Substitutions in a minibinder against a DUF302 protein

The surface covered by the binder, on a DUF302 domain-containing protein from Thermococcaceae, was a largely nonpolar stretch of strands bordered by helices. One border mixed lysines with aliphatic side chains, and another set an aspartate near a phenylalanine. The binder, 79 residues long, laid three helices across this site.

Target sequence: MHKYVKQVSLDFEEAERKFKDAIEKVGLKVVGEVMPSKKVKMKLNIDVPPYKILFICHPKYVYELMKMNKDIGALVPCHAFIYSDGEKACCIGVELPTKTLSFAGEEVVEYIKTAEEQLKQAVDMVAS

Starting binder sequence: SVVFDGVDFTNMTAEEVVQFIDNELDRLIKKFGLSKEQQQILRYKMTILIIYVLHMLGDDDGLDKAILEFYKLEKEENN

The predicted pose of the binder on its target:
């Protein structure tokens, strides 16, 4: 499994606010976001549940990972997601970089475990 | 300027972004002998990267196509 996902009894806006706050509290930074569900609704008139992707990065991790393995540059930013799972329930989750970077060698995987623990902690702070 | 992890996408078209990222996936598959599972994981992640880059570039039509691919992959993962 390349994701860590938990359900929370929050509406979408509250889940987003709390999750963004938790990500910053664990020492990570949201550097971008997109909302595929809004785009699909606006452009194709297809109703799907609210779905947002957050892009998470920290310059120190980018710098250190690129030193270890230059083949992974495009893969270094992690992402998180929030989607509705009912009127007053959401799922929140994060990518597991030890899974997505598993091919890049033991040094990379060992180093990124810390970032993965921060990502999981951010989810658990909101889901607890 | 749209620079992401040392790659400058600023003047790329949507087709060039997609081709660059597809070429990166192909390169990694060959270089590291990726399993089918690893290929699936990276395809999913690279589709998300394409979405981010095209969003930052303001390429509305390319973004629409990438988002449809994202939902296709989401459906496959949940099966």
């Amino acid at each position: 499994m390349h994701k860590y996902v938990k359900q929370v009894s929050l509406d979408f806006e509250e889940a987003e606010r709390k999750f963004k706050d938790a990500i910053e509290k664990v020492g990570l930074k949201v550097v971008g976001e997109v909302m595929p569900s809004k785009k699909v609704k606006m452009k194709l008139n297809i109703d799907v549940p609210p779905y947002k992707i957050l892009f998470i990065c920290h310059p120190k991790y980018v710098y250190e990972l690129m030193k270890m393995n230059k083949d992974i540059g495009a893969l270094v930013p992690c992402h998180a997601f929030i989607y509705s799972d009912g009127e007053k329930a959401c799922c929140i989750g994060v990518e597991l970089p030890t899974k997505t970077l598993s091919f890049a060698g033991e040094e990379v995987v060992e180093y990124i475990k810390t970032a993965e623990e921060q990502l999981k902690q951010a989810v658990d702070m909101v889901a607890s | 300027s749209v620079v992401f992890d040392g790659v400058d996408f600023t003047n790329m078209t949507a087709e060039e972004v997609v081709q660059f990222i597809d070429n990166e996936l192909d390169r990694l598959i060959k270089k590291f002998g990726l399993s089918k599972e690893q290929q699936q994981i990276l395809r999913y992640k690279m589709t998300i990267l394409i979405i981010y880059v095209l969003h930052m570039l303001g390429d509305d039509d390319g973004l629409d196509k990438a988002i449809l691919e994202f939902y296709k992959l989401e459906k496959e993962e949940n099966n």

Every structure and every effect on binding described here was predicted by computation, and none was measured. Each mutant was made from the best design so far and compared with it.

The first mutant combined D5L and K31R. The binder's loop residue Asp5 had rested on target Gly73 and Pro77, and Lys31, in helix 1, had formed a salt bridge with target Asp71. Predicted affinity was essentially unchanged. Leucine additionally touched target Ala74, while arginine preserved the charge pair.

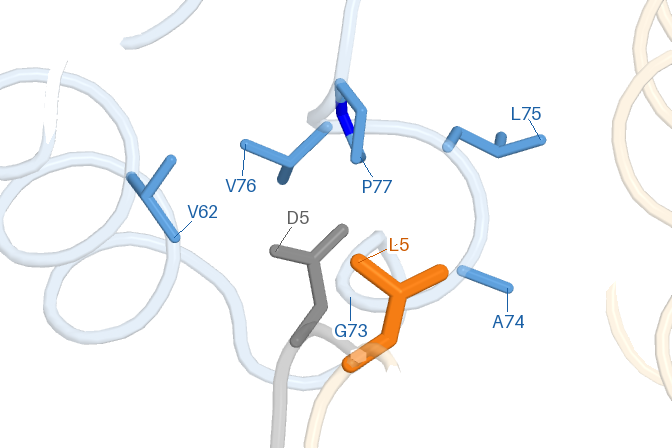
D5L near target Gly73, Ala74 and Pro77, with the old side chain gray, the new one orange and target residues blue. Only one of the repeated predictions is pictured each time, with dashes for its possible hydrogen bonds; the description keeps to bonds found in a majority of the models.

D64E and L68M altered helix 3, where Asp64 had paired with target Lys39 and touched Lys43, and Leu68 had met target Leu44. The calculation showed no preference. Both new side chains lay against Leu44, and a new salt bridge from binder Asp61 to target Lys43 may have offset the one lost.

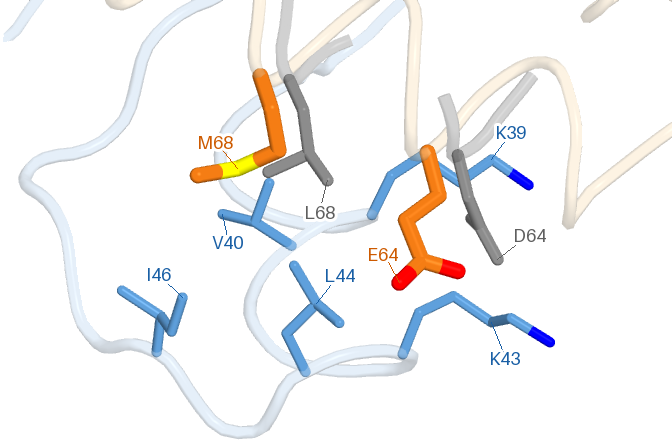
D64E and L68M beside target Lys39, Lys43 and Leu44.

D5H changed the loop aspartate again, together with L42V in helix 2, where leucine had contacted target Leu75, Thr100 and Phe103. Predicted affinity held steady. Histidine met target Val62 and Gly73, and the shorter valine gave up Thr100, apparently a tolerable exchange.

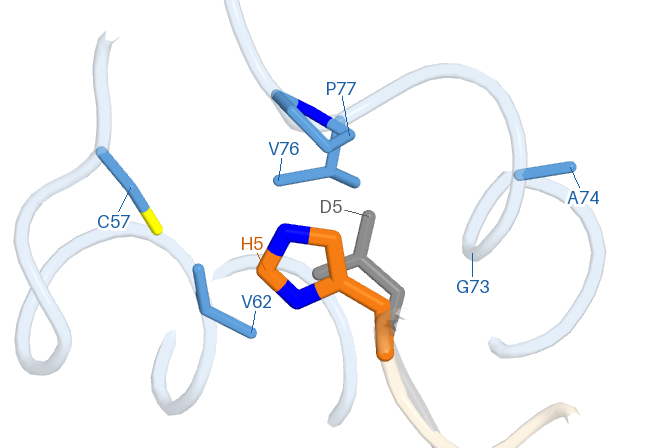
D5H near target Val62, Gly73 and Pro77.

D5I and K31N replaced the same aspartate and the lysine paired with target Asp71. The result was neutral in the calculation. Isoleucine rested on target Ala74 and Pro77, while asparagine scarcely reached Asp71, suggesting that the lysine's salt bridge was dispensable.

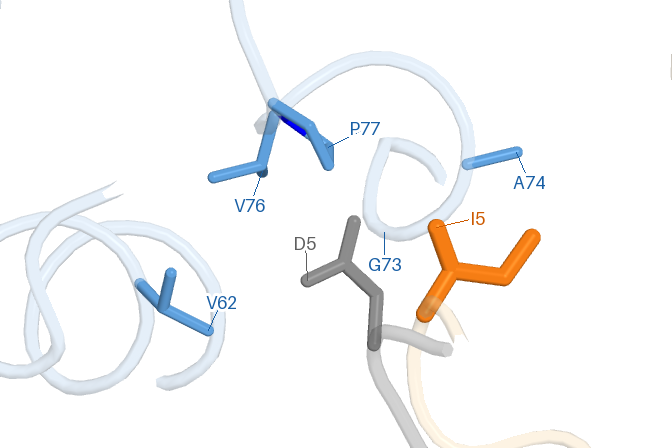
D5I near target Gly73, Ala74 and Pro77.

F4I replaced a loop ring lying on target Pro77, and K31Y again removed the charge facing target Asp71. Predicted affinity stayed level, leaving the start as the best design so far. Ile4 had no stable target contact and Tyr31 only grazed Asp71, so neither original side chain seemed essential.

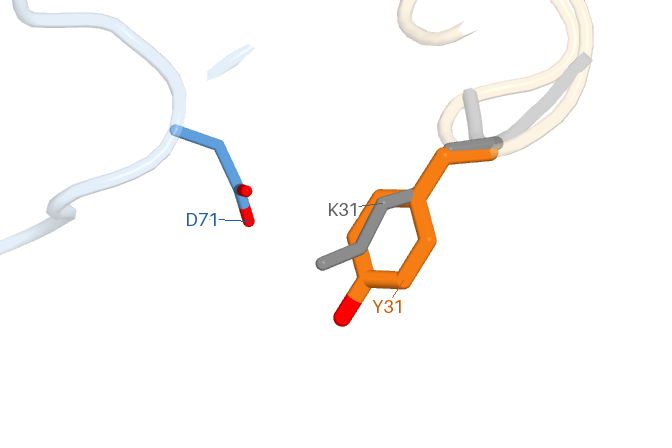
K31Y beside target Asp71.

I51Y enlarged a helix 2 residue touching target Val34, and E77W replaced a helix 3 glutamate that had hydrogen-bonded to target His2 and paired with Lys3. Predicted affinity decreased. The tyrosine reached target Pro36, but binder Ile67 lost that contact and binder Asp64 lost its salt bridge. Tryptophan found no lasting partner. Either crowding or the missing polar bonds could have been responsible.

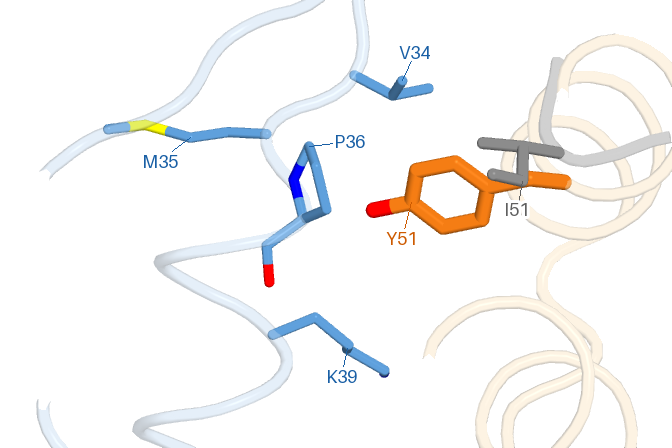
I51Y near target Val34, Pro36 and Lys39.

F32Y added a hydroxyl to a helix 1 ring lying against target Asp71 and Phe103, and Q40R changed a helix 2 residue with no regular target contact. The calculation favored this mutant, and both substitutions were kept. Tyr32 retained the packing and hydrogen-bonded to target Asn69 and Asp71, whereas Arg40 merely brushed target His2. The hydroxyl was the likelier cause, although it was not tested alone.

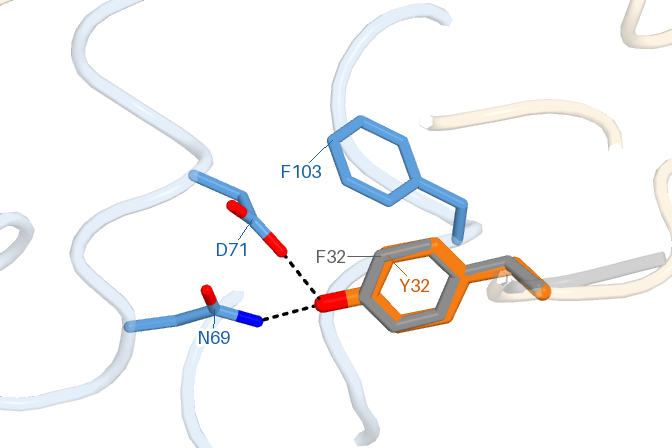
F32Y among target Asn69, Asp71 and Phe103.

Next came D5G and D64V. Binder Asp5 now touched target Gly73 and bonded to the backbone of Ala74, while binder Asp64 still paired with target Lys39. Predicted affinity increased, and the pair was carried forward. Glycine made only glancing contacts, but valine nestled against target Lys39, Lys43 and Leu44. Lysine has a long hydrocarbon stem, so nonpolar packing may have served better than an exposed salt bridge. A more flexible loop could also have contributed.

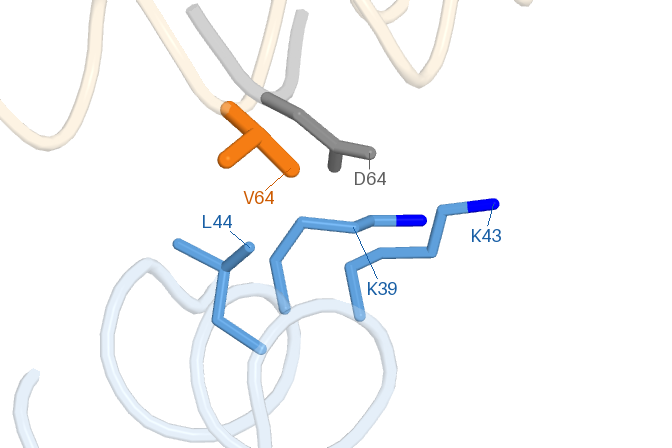
D64V beside target Lys39, Lys43 and Leu44.

F4E replaced the loop ring, then resting on target Val76 and Pro77, and I21Y changed a helix 1 residue without a consistent target contact. Predicted affinity increased again, making this the best design so far. Glu4 only skimmed target Gly73, Val76 and Pro77, and Tyr21 hardly reached target Ala74. These contacts did not explain the gain.

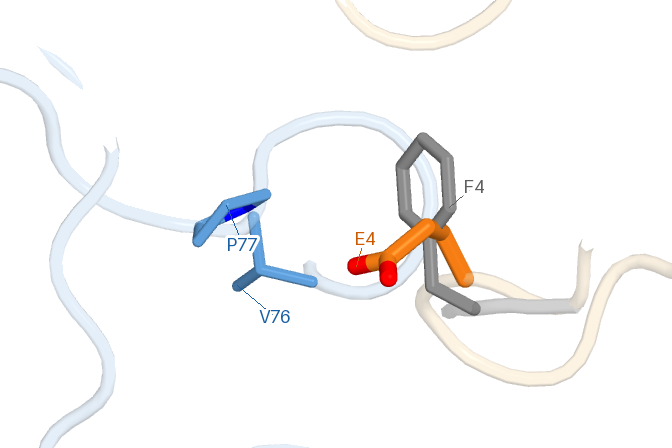
F4E near target Val76 and Pro77.

Q38K and Y52V lay in helix 2, where Gln38 had hydrogen-bonded to target Ser102 and Tyr52 had covered target Phe55 and Pro77. The mutant was disfavored by the calculation. Lysine lost the hydrogen bond, valine reached only Phe55, and binder Ile48 slipped off that ring. Thinner central packing was a plausible cause, as was the lost bond.

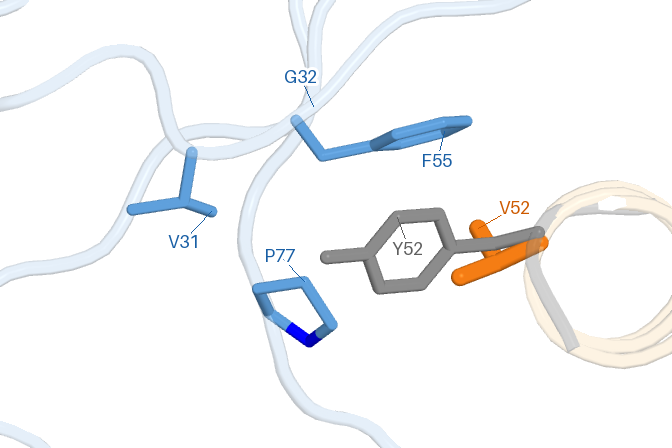
Y52V near target Phe55 and Pro77.

Y32H replaced the tyrosine bonded to target Asn69 and Asp71. It came with K45Y in helix 2, where lysine had paired with target Glu95 and bonded to His79 and the backbone of Pro77. Predicted affinity decreased. Histidine bonded to target Asp71 and the Phe103 backbone but lost Asn69. Tyr45 packed broadly, yet lacked the salt bridge and the His79 bond, suggesting that bulk could not replace the polar contacts lost at these positions.

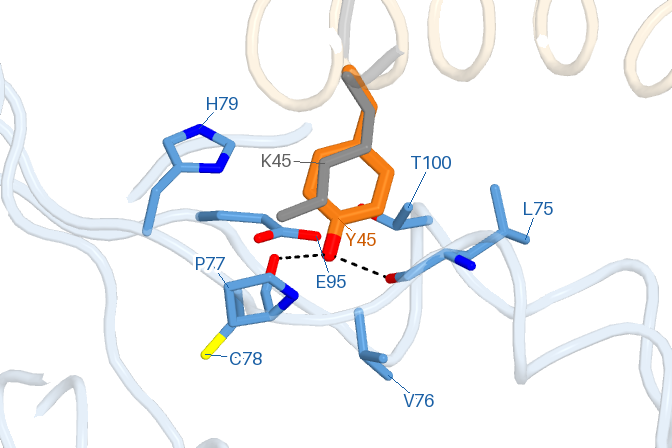
K45Y among target Pro77, His79 and Glu95.

Q38H and I41Q changed the helix 2 residues that had met target Ser102 and His2, respectively. The calculation was indifferent. His38 bonded to the backbone of target Thr100 and touched Ser102 and Phe103, while Gln41 bonded to target His2. These gains may have balanced losses, including the hydrogen bond from binder Glu74 to target Tyr51.

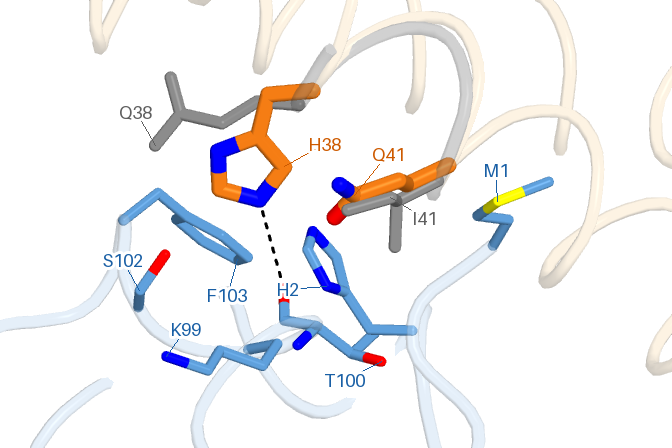
Q38H and I41Q near target His2, Thr100 and Ser102.

R27Y removed a helix 1 salt bridge to target Asp71, and I41V shortened the side chain touching target His2. No appreciable change in affinity was predicted. Tyrosine hydrogen-bonded to Asp71 and valine still met His2, so each probably stood in for its predecessor.

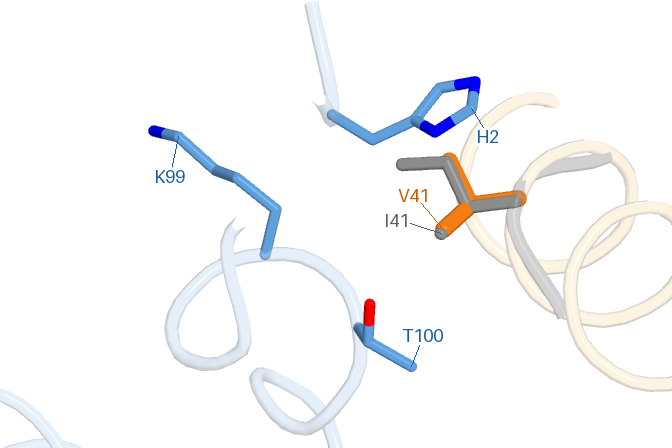
I41V near target His2, Lys99 and Thr100.

Y52M and I67M replaced the ring on target Phe55 and Pro77 and a helix 3 isoleucine on target Pro36, Lys39 and Val40. The calculation disfavored the pair. Met52 kept its partners, Met67 exchanged Lys39 for target Tyr51, and binder Tyr44, Phe70 and Tyr71 lost some packing. Despite gains elsewhere, flexible methionines may have fitted less snugly than the stiffer originals.

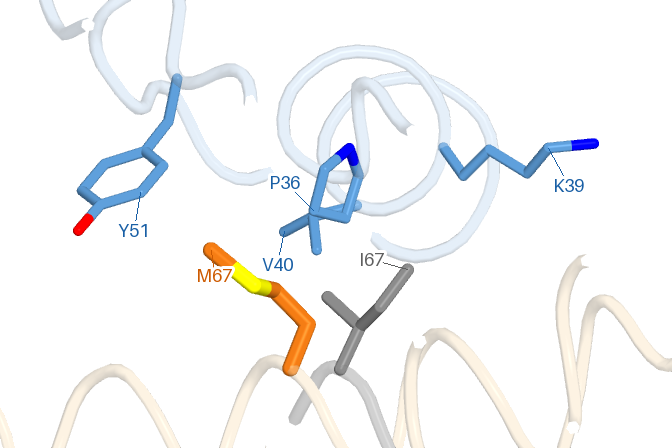
I67M among target Pro36, Lys39, Val40 and Tyr51.

E24V changed a helix 1 glutamate lying on target Ala74, and E77G removed the side chain bonded to target His2. Predicted affinity was about the same. Valine still touched Ala74, and glycine had no persistent contact. Glu77 thus appeared dispensable, which pointed to the added bulk as the problem in the earlier I51Y and E77W mutant.

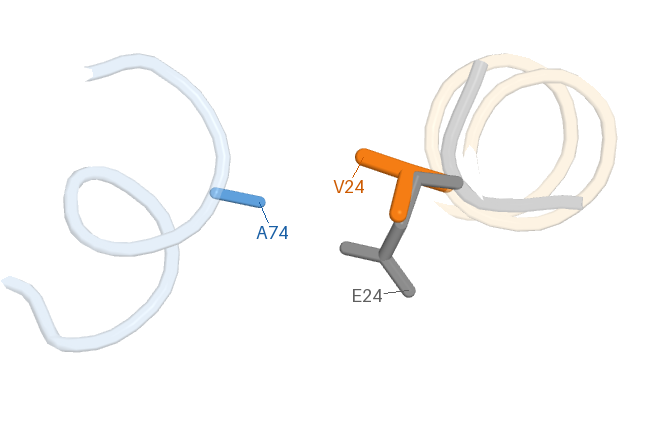
E24V beside target Ala74.

E4D shortened the loop glutamate that skimmed the target, and L28M replaced a helix 1 leucine touching target Asp71 and Phe103. This mutant was neither favored nor disfavored by the calculation. Asp4 remained marginal, and methionine kept only Asp71, suggesting some tolerance at this edge.

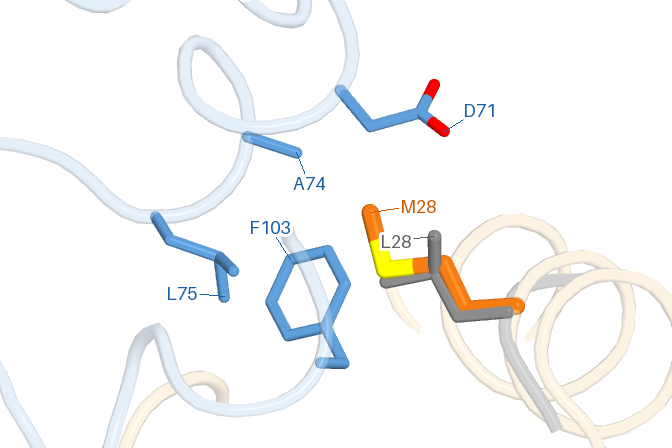
L28M near target Asp71 and Phe103.

The best design overall carried F4E, D5G, I21Y, F32Y, Q40R and D64V, and its predicted affinity was far above that of the start.

Final binder sequence: SVVEGGVDFTNMTAEEVVQFYDNELDRLIKKYGLSKEQQRILRYKMTILIIYVLHMLGDDDGLVKAILEFYKLEKEENN

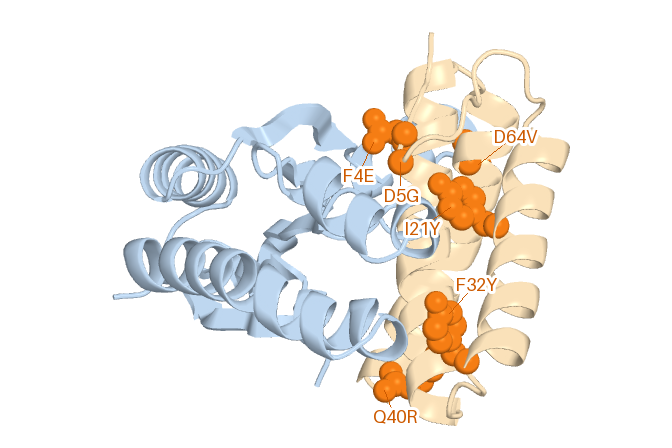
The final complex, with the target pale blue, the binder pale orange and side chains that differ from the start as orange spheres.

The predictions favored a nonpolar helix 2 face, with binder Leu42, Met46, Ile48, Leu49 and an aromatic Tyr52 covering the region around target Leu75 and Phe55, and a positive Lys45 reaching target Glu95. In helix 1 they favored Tyr32, able both to pack and to hydrogen-bond. In helix 3 they favored branched Val64 and Ile67 against the target's lysine-bearing helix, with binder Phe70 and Tyr71 extending the packing. Binder positions 27, 31, 41 and 77 tolerated at least some change, and the loop needed no large hydrophobic residue at 4 or 5. Judging from paired substitutions only, the changes to avoid were added bulk at binder positions 51 and 77, histidine at 32, lysine at 38, loss of the charge at 45 or the ring at 52, and methionine at 67.